# A nanobody against a pentapeptide repeat protein

The target is a pentapeptide repeat-containing protein from Anaerolineae, possibly a single domain of it.

Target sequence: MTVDEFLDKYYEGENNFEGVDLSGQNLEGLRLTDLNFSGANFAGANLEGAFLEGANLTNANLSGANLRGAELDRTNLTGANTAGANFDGAFFSSTIMPDGSVK

Starting nanobody, numbered sequentially rather than by an antibody scheme: QVQLVESGGGLVQAGGSLRLSCAASGFTSSIYATRWYRQAPGKEREWVAAILDINGGRYYADSVKGRFTISRDNAKNTVYLQMNSLKPEDTAVYYCNVELQKALGRFTDYWGQGTQVTVSA

Folding the sequences together gives this model.
């Protein structure tokens, strides 16, 4: 799905994006707080500076994603694939890491 | 006090054009996004377009893509919606929404009063 298609659903009140394919999309700076992205595909996506506070990213594919400066307060990354992802400058607070530990 | 004033609505024949304006004043926080919504009689309000300050991105609902263009004049704190190739289905009250970022993870929305667009067959 494209960013425009995602925003159309989101701005009309959808909060459940389980299993959505947003791979390779430019999501820089988007407000993604408290959304359900369980099992979503973000491979190679640009999430630089995205607001992911409280988001559910359990089992998400973040391989190769750019998460520079992303806001990850209370984000759940349990089981996420973060191979090759860039977390430089990301903000972790009460974040559940892929292995289930809390940062 | 935050104020949003929409203008530019009116009556137009199908195939015509209108430009809506949303002039914002009185805010002290950074604008995160400005969005246009519309509501036809008996229908729920639907999203039309957005412009985001952080990345300059412009986004559109499928029903208006290719016909509507959102833009911003920072000097006037005004966002525009250029509406071309108008159809009777575009008839609605159009609302401006400004989303401010107050703090990390905190956002606040402000709504205008709306401007009527009527497209005759």
């Amino acid at each position: 799905m494209t960013v425009d298609e995602f925003l159309d659903k989101y701005y009309e009140g959808e909060n459940n994006f389980e299993g959505v394919d947003l791979s390779g999309q430019n999501l820089e700076g988007l407000r993604l707080t408290d959304l359900n992205f369980s099992g979503a595909n973000f491979a190679g996506a640009n999430l630089e500076g995205a607001f992911l506070e409280g988001a559910n990213l359990t089992n998400a594919n973040l391989s190769g994603a750019n998460l520079r400066g992303a806001e990850l307060d209370r984000t759940n990354l349990t089981g996420a694939n973060t191979a090759g992802a860039n977390f430089d400058g990301a903000f972790f607070s009460s974040t559940i890491m892929p292995d289930g530990s809390v940062k | 006090q935050v104020q949003l004033v929409e203008s530019g609505g009116g009556l137009v024949q199908a195939g015509g054009s209108l430009r809506l304006s949303c002039a914002a004043s009185g805010f002290t926080s950074s604008i995160y996004a400005t969005r246009w919504y519309r509501q036809a009689p008996g229908k729920e309000r639907e999203w039309v377009a957005a412009i985001l300050d952080i990345n300059g991105g412009r986004y559109y609902a499928d029903s208006v893509k290719g016909r509507f263009t959102i833009s911003r004049d920072n000097a006037k704190n005004t966002v525009y919606l250029q509406m071309n190739s108008l159809k009777p289905e575009d008839t609605a009250v159009y609302y401006c929404n400004v989303e401010l970022q107050k703090a990390l993870g905190r956002f606040t929305d402000y709504w205008g009063q709306g401007t009527q667009v009527t497209v005759s067959a």

Nothing here rests on measurement: every structure and every effect on binding is a prediction.

## CDR3 and the target's loops

The first mutant, p.Leu104Arg + p.Gly105Arg, has higher predicted affinity than the starting nanobody and becomes the incumbent. In CDR3, Leu104 only lies against the target's Glu71, and Gly105 hardly reaches its Glu53. Arg104 now pairs with Glu71 and rests on the target's Phe91, while Arg105 forms salt bridges to the target's Glu71 and Asp73. Positive side chains plausibly suit this acidic patch, though the mutations arrive together and the whole pose shifts, so neither can claim the gain alone.

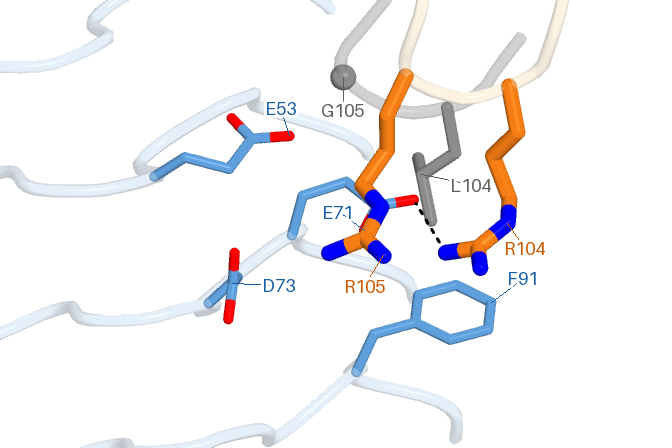
The p.Leu104Arg + p.Gly105Arg site near the target's Glu53, Glu71, Asp73 and Phe91, with the old binder overlaid on the new pose (old side chains gray, new ones orange, target residues blue). Throughout, dashed lines are the polar contacts of just the one model drawn; the text follows the consensus of the predictions, so the two can differ.

With p.Glu99Tyr + p.Phe107Gln, predicted affinity is much lower, and the incumbent stays. Earlier in CDR3, Glu99 makes a salt bridge with the target's Arg31; later in the loop, Phe107 lies against that arginine and the target's Phe51. The mutant removes both the charge and the phenyl ring, and cannot be placed reliably on the target.

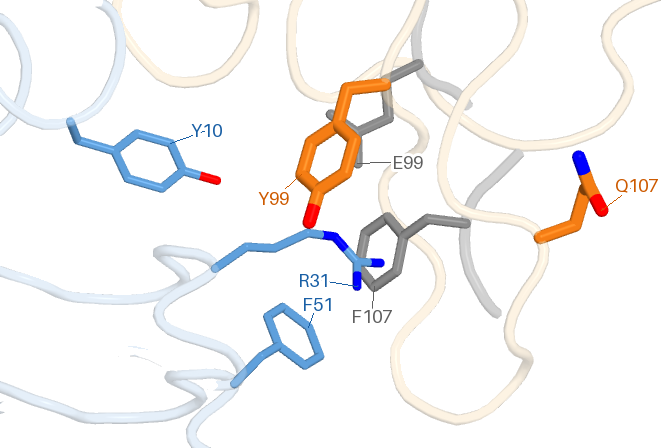
The p.Glu99Tyr + p.Phe107Gln site, with the target's Tyr10, Arg31 and Phe51.

## Between the target's helix and loops

Next, p.Tyr59His + p.Glu99Asp comes out ahead in the prediction and is carried forward. In CDR2, Tyr59 lies along the target's helix at Asp4, Leu7, Asp8 and Tyr11, hydrogen bonding to Asp4. The smaller His59 keeps most of that packing and bonds to Asp8 instead, while the binder's Leu52 settles against Tyr11. Asp99 preserves the salt bridge to the target's Arg31. The contacts change more around position 59, but either mutation could be responsible.

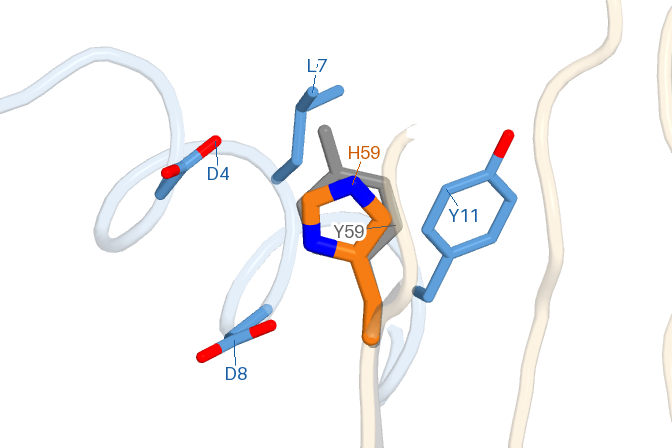
The p.Tyr59His mutation beside the target's Asp4, Leu7, Asp8 and Tyr11.

The pair p.Arg104Ile + p.Phe107Tyr is predicted to be very harmful and is dropped. Isoleucine cannot reproduce Arg104's salt bridge to the target's Glu71, and tyrosine adds a hydroxyl to the ring that meets the target's Arg31 and Phe51. No dependable pose emerges. The starting design docks with leucine at 104, so the lost charge may not be the whole explanation.

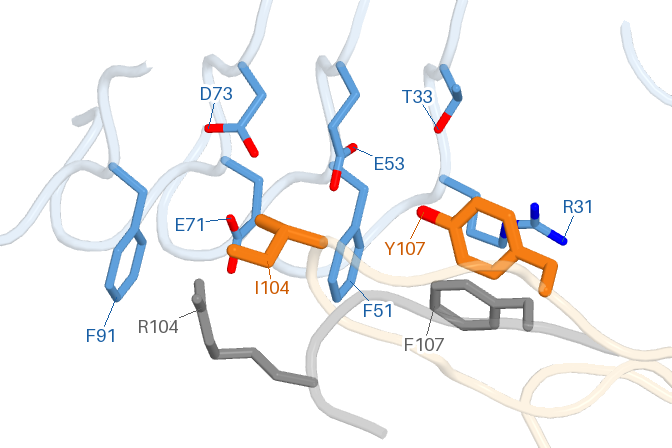
The p.Arg104Ile + p.Phe107Tyr mutant overlaid on the earlier pose, near target residues including Arg31, Phe51, Glu71 and Phe91.

## CDR1, CDR2 and the partners of the target's Tyr11 and Arg31

On its own, p.Ala33Asp raises predicted affinity, giving a new incumbent. Ala33, in CDR1, only grazes the target's Tyr11, whereas Asp33 both packs against it and hydrogen bonds to it. The likely benefit is a polar partner long enough to reach the tyrosine. The gain comes even though the binder's Leu52 eases away from the same residue.

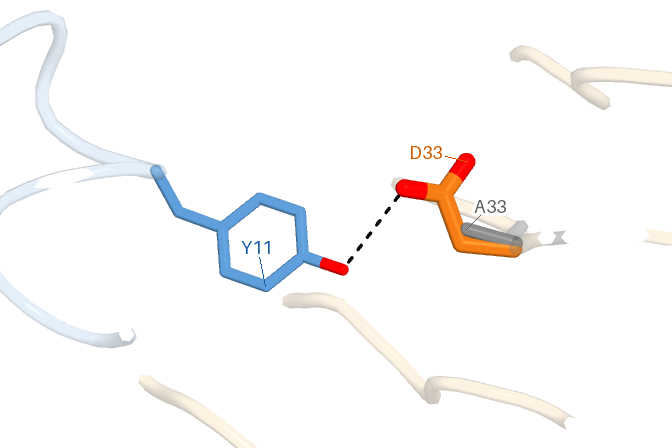
The p.Ala33Asp mutation beside the target's Tyr11.

Predicted affinity is essentially unchanged by p.Gly56Ser, which is not kept. Neither glycine nor serine at this CDR2 position makes a lasting contact with the target, so the added hydroxyl has no evident job to do.

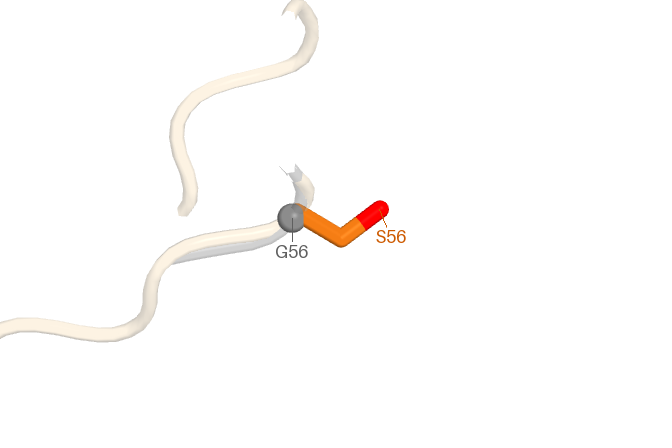
The p.Gly56Ser site, with no target residue near enough to draw.

The mutant p.Asp53Val + p.Asp99Glu draws level in the prediction, leaving the incumbent in place. Position 53 in CDR2 has no stable contact with the target as either residue. Glu99 retains the salt bridge to the target's Arg31 and adds some packing, while the binder's Ile54 loses touch with the target's Glu28. Either acid seems able to serve at 99.

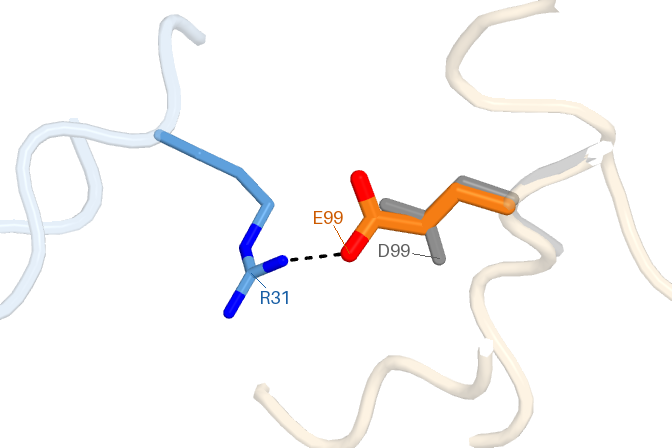
The p.Asp99Glu mutation beside the target's Arg31.

For p.Asp99Val + p.Phe107Glu, predicted affinity is lower, and the mutant is set aside. Val99 scarcely reaches the target's Arg31, and Glu107 gives up the phenylalanine's contacts with the target's Arg31 and Phe51. Moving the acid to 107 thus fails to restore the ion pair. The rest of CDR3 loosens too: Arg104 leaves the target's Phe91, and Arg105 loses its bridge to the target's Asp73.

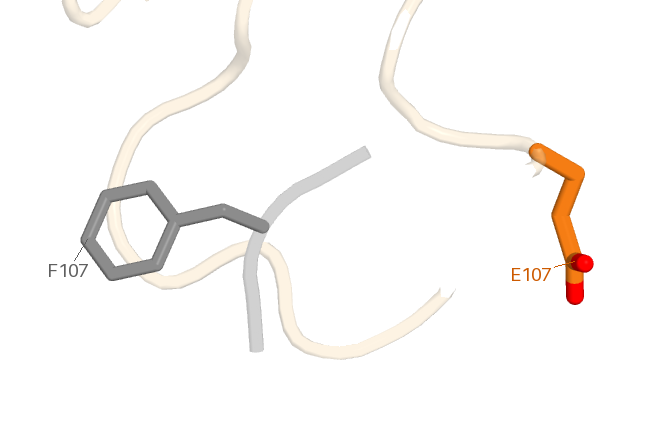
The p.Phe107Glu site, with the old binder overlaid on the new pose and no target residue near enough to draw.

The combination p.Asp33Arg + p.Leu52Tyr falls far behind in the prediction and is discarded. It replaces the small acid bonded to the target's Tyr11 with a long cation, and enlarges a CDR2 leucine that only brushes the target's Leu7, Tyr11 and Leu30. Crowding around Tyr11 is a reasonable guess, but there is no trustworthy pose to check it against.

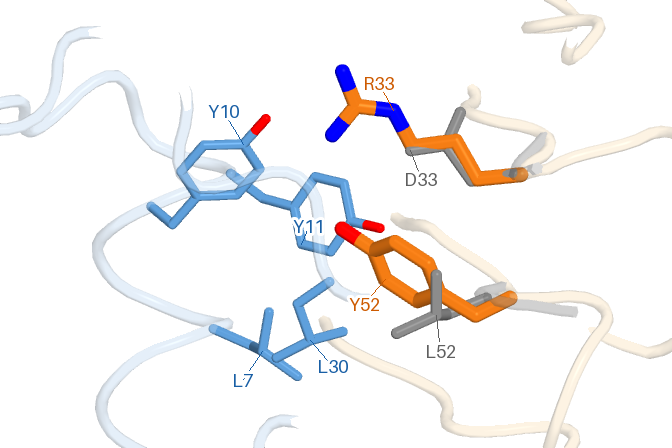
The p.Asp33Arg + p.Leu52Tyr mutant overlaid on the earlier pose, with the target's Leu7, Tyr10, Tyr11 and Leu30.

The CDR1 pair p.Asp33Glu + p.Arg35Lys is predicted to be harmless, though not helpful, so the incumbent holds. Glu33 keeps the hydrogen bond and packing with the target's Tyr11, and Lys35 lies against that tyrosine as Arg35 does. With charges and contacts preserved, some change in side-chain length appears tolerable.

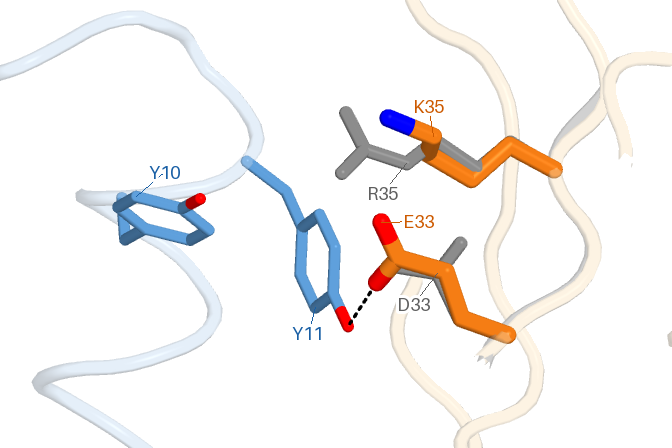
The p.Asp33Glu + p.Arg35Lys site, with the target's Tyr10 and Tyr11.

The single mutation p.Asp33Asn comes out behind in the prediction and is not retained. Asn33 still hydrogen bonds to the target's Tyr11 but no longer packs on it. Since asparagine and aspartate are nearly the same size, the comparison suggests that the charged carboxylate matters, perhaps as a stronger hydrogen-bond acceptor.

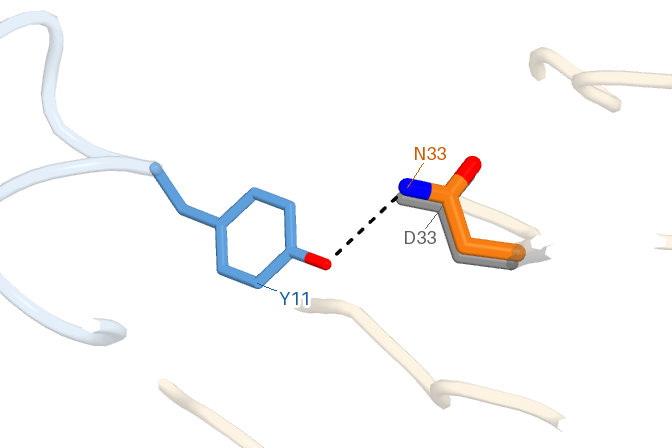
The p.Asp33Asn mutation beside the target's Tyr11.

## The target's Glu28 to Arg31 loop and the neighbouring helix

With p.Ile54Thr + p.Asp99Met, predicted affinity stays about the same, and so does the incumbent. Ile54 in CDR2 rests on the target's Glu28 and Gly29, which Thr54 merely skims. Met99 trades the salt bridge to the target's Arg31 for packing against it. The ion pair is therefore dispensable in this setting, possibly because a long, flexible side chain can stay in contact with the arginine.

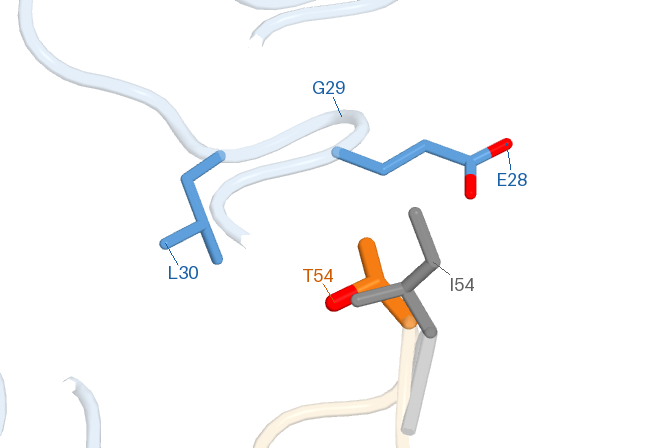
The p.Ile54Thr mutation beside the target's Glu28, Gly29 and Leu30.

The prediction finds p.Tyr32Phe + p.Asp33Glu harmful, and it goes no further. In CDR1, Phe32 still lies on the target's Leu30 and Arg31 but lacks Tyr32's hydrogen bond to the Arg31 backbone. Glu33 maintains its contacts with the target's Tyr11 and was tolerated alongside Lys35. That points to the missing hydroxyl, although Phe32 is never tested alone.

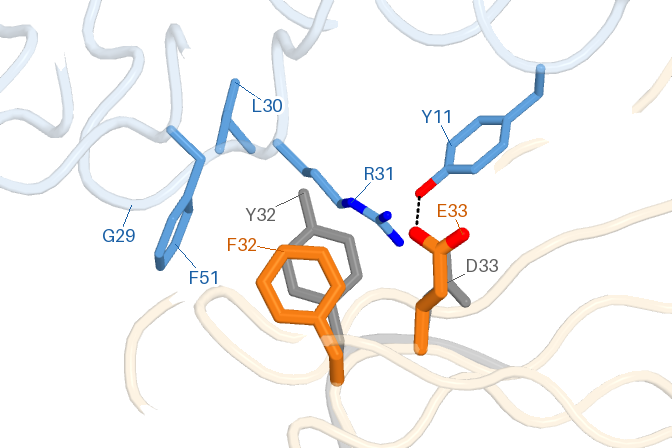
The p.Tyr32Phe + p.Asp33Glu site, with the target's Tyr11, Gly29, Leu30, Arg31 and Phe51.

Predicted affinity is far lower for p.Ile54Gly + p.His59Tyr, which yields no credible pose and is dropped. Glycine removes the side chain resting on the target's Glu28 and Gly29, and may make CDR2 more flexible. Tyrosine replaces the histidine bonded to the target's Asp8. Earlier designs dock with Tyr59, which casts suspicion on the glycine or on the combination.

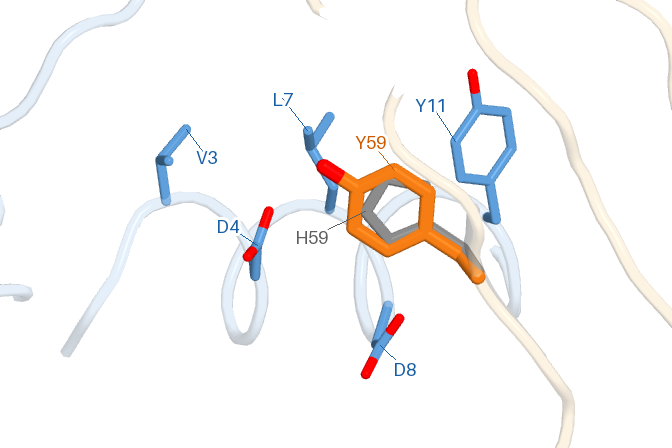
The p.His59Tyr mutation overlaid on the earlier pose, with the target's Val3, Asp4, Leu7, Asp8 and Tyr11.

The mutant p.Asp33Asn + p.Leu52Val trails the incumbent in the prediction and does not replace it. As before, Asn33 keeps the hydrogen bond to the target's Tyr11 but loses the packing. Val52 makes firmer contact with that tyrosine than Leu52 does, yet this apparently cannot make up for the missing acid.

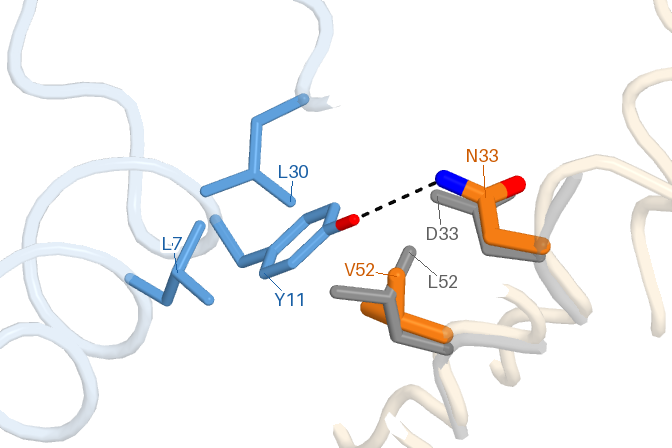
The p.Asp33Asn + p.Leu52Val site, with the target's Leu7, Tyr11 and Leu30.

The pair p.Tyr32Lys + p.Ile54Pro is predicted to be severely harmful, and the incumbent remains. Lysine removes the ring and hydroxyl that hold the target's Leu30 and Arg31, and could bring like charges together. Proline constrains the CDR2 backbone where Ile54 meets the target's Glu28 and Gly29. The placement becomes too uncertain to tell these effects apart.

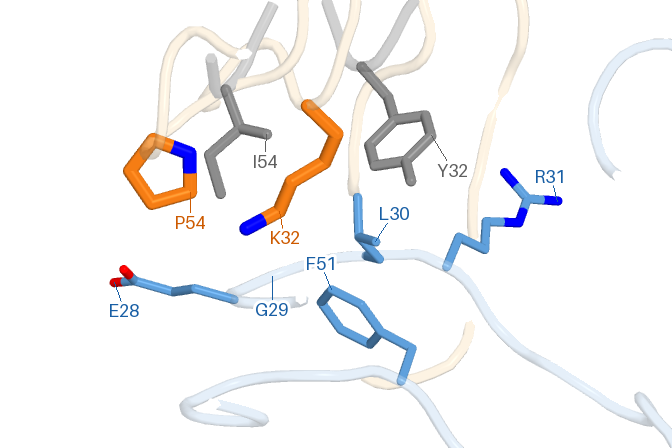
The p.Tyr32Lys + p.Ile54Pro site, with the target's Glu28, Gly29, Leu30, Arg31 and Phe51.

With p.His59Arg, predicted affinity is lower, so the histidine stays. Arg59 keeps the packing on the target's helix and replaces the hydrogen bond to Asp8 with salt bridges to Asp4 and Asp8. Those contacts look attractive and do not explain the loss. Elsewhere, the binder's Arg35 comes close to the target's like-charged Arg31, and its Ile54 leaves the target's Glu28, either of which might contribute.

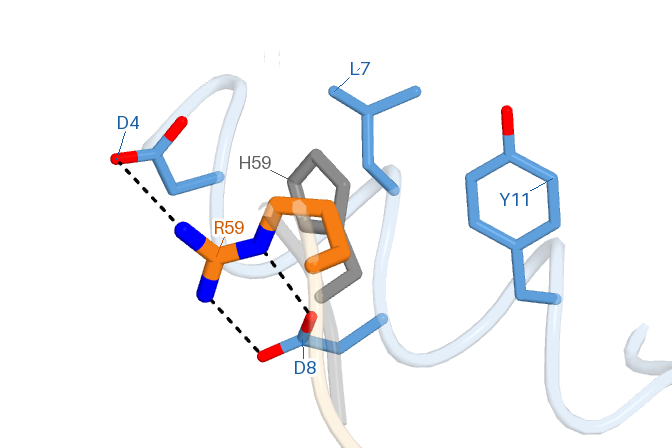
The p.His59Arg mutation beside the target's Asp4, Leu7, Asp8 and Tyr11.

## The complex and what the target asks of a binder

The best design carries p.Ala33Asp + p.Tyr59His + p.Glu99Asp + p.Leu104Arg + p.Gly105Arg. It comes out far ahead of the starting nanobody in the prediction, with a confidently modelled interface.

Final nanobody: QVQLVESGGGLVQAGGSLRLSCAASGFTSSIYDTRWYRQAPGKEREWVAAILDINGGRHYADSVKGRFTISRDNAKNTVYLQMNSLKPEDTAVYYCNVDLQKARRRFTDYWGQGTQVTVSA

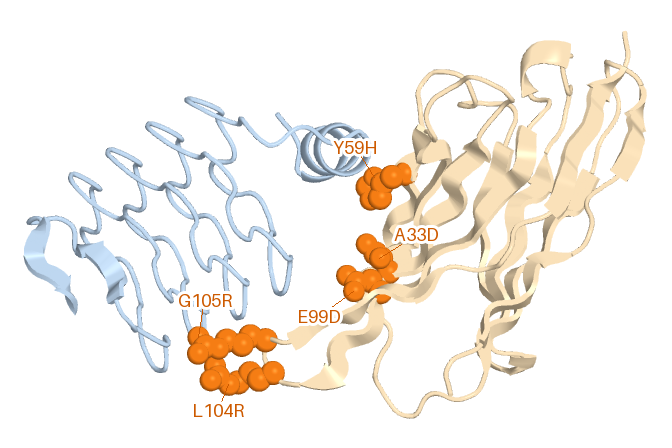
The whole final complex, with the target pale blue, the binder pale orange and side chains that differ from the start as orange spheres.

On the target's helix, the predictions favor surrounding Tyr11. The binder's Arg35, Trp47, Ala50 and His59 lie against it, and position 33 does best with an acid that both packs and hydrogen bonds. At 59 they favor histidine, whose compact ring covers the helix and bonds to the target's Asp8.

Across the target's loops, they favor Tyr32 with its hydroxyl on the Arg31 backbone, a side chain such as isoleucine at 54 against Glu28 and Gly29, and Phe107 against Arg31 and Phe51. Position 99 seems to need a residue that reaches the target's Arg31, whether an acid or methionine. Arginines at 104 and 105, taken together, suit the target's Glu71 and Asp73.

The predictions argue against asparagine at 33 and arginine at 59, despite the latter's extra salt bridges. On the weaker evidence of paired mutations, they also discourage replacing Tyr32 or Phe107, putting glycine or proline at 54, and adding bulk at 33 and 52 together. Positions 53 and 56, which make no lasting contact with the target, offer no predicted gain from the changes tried.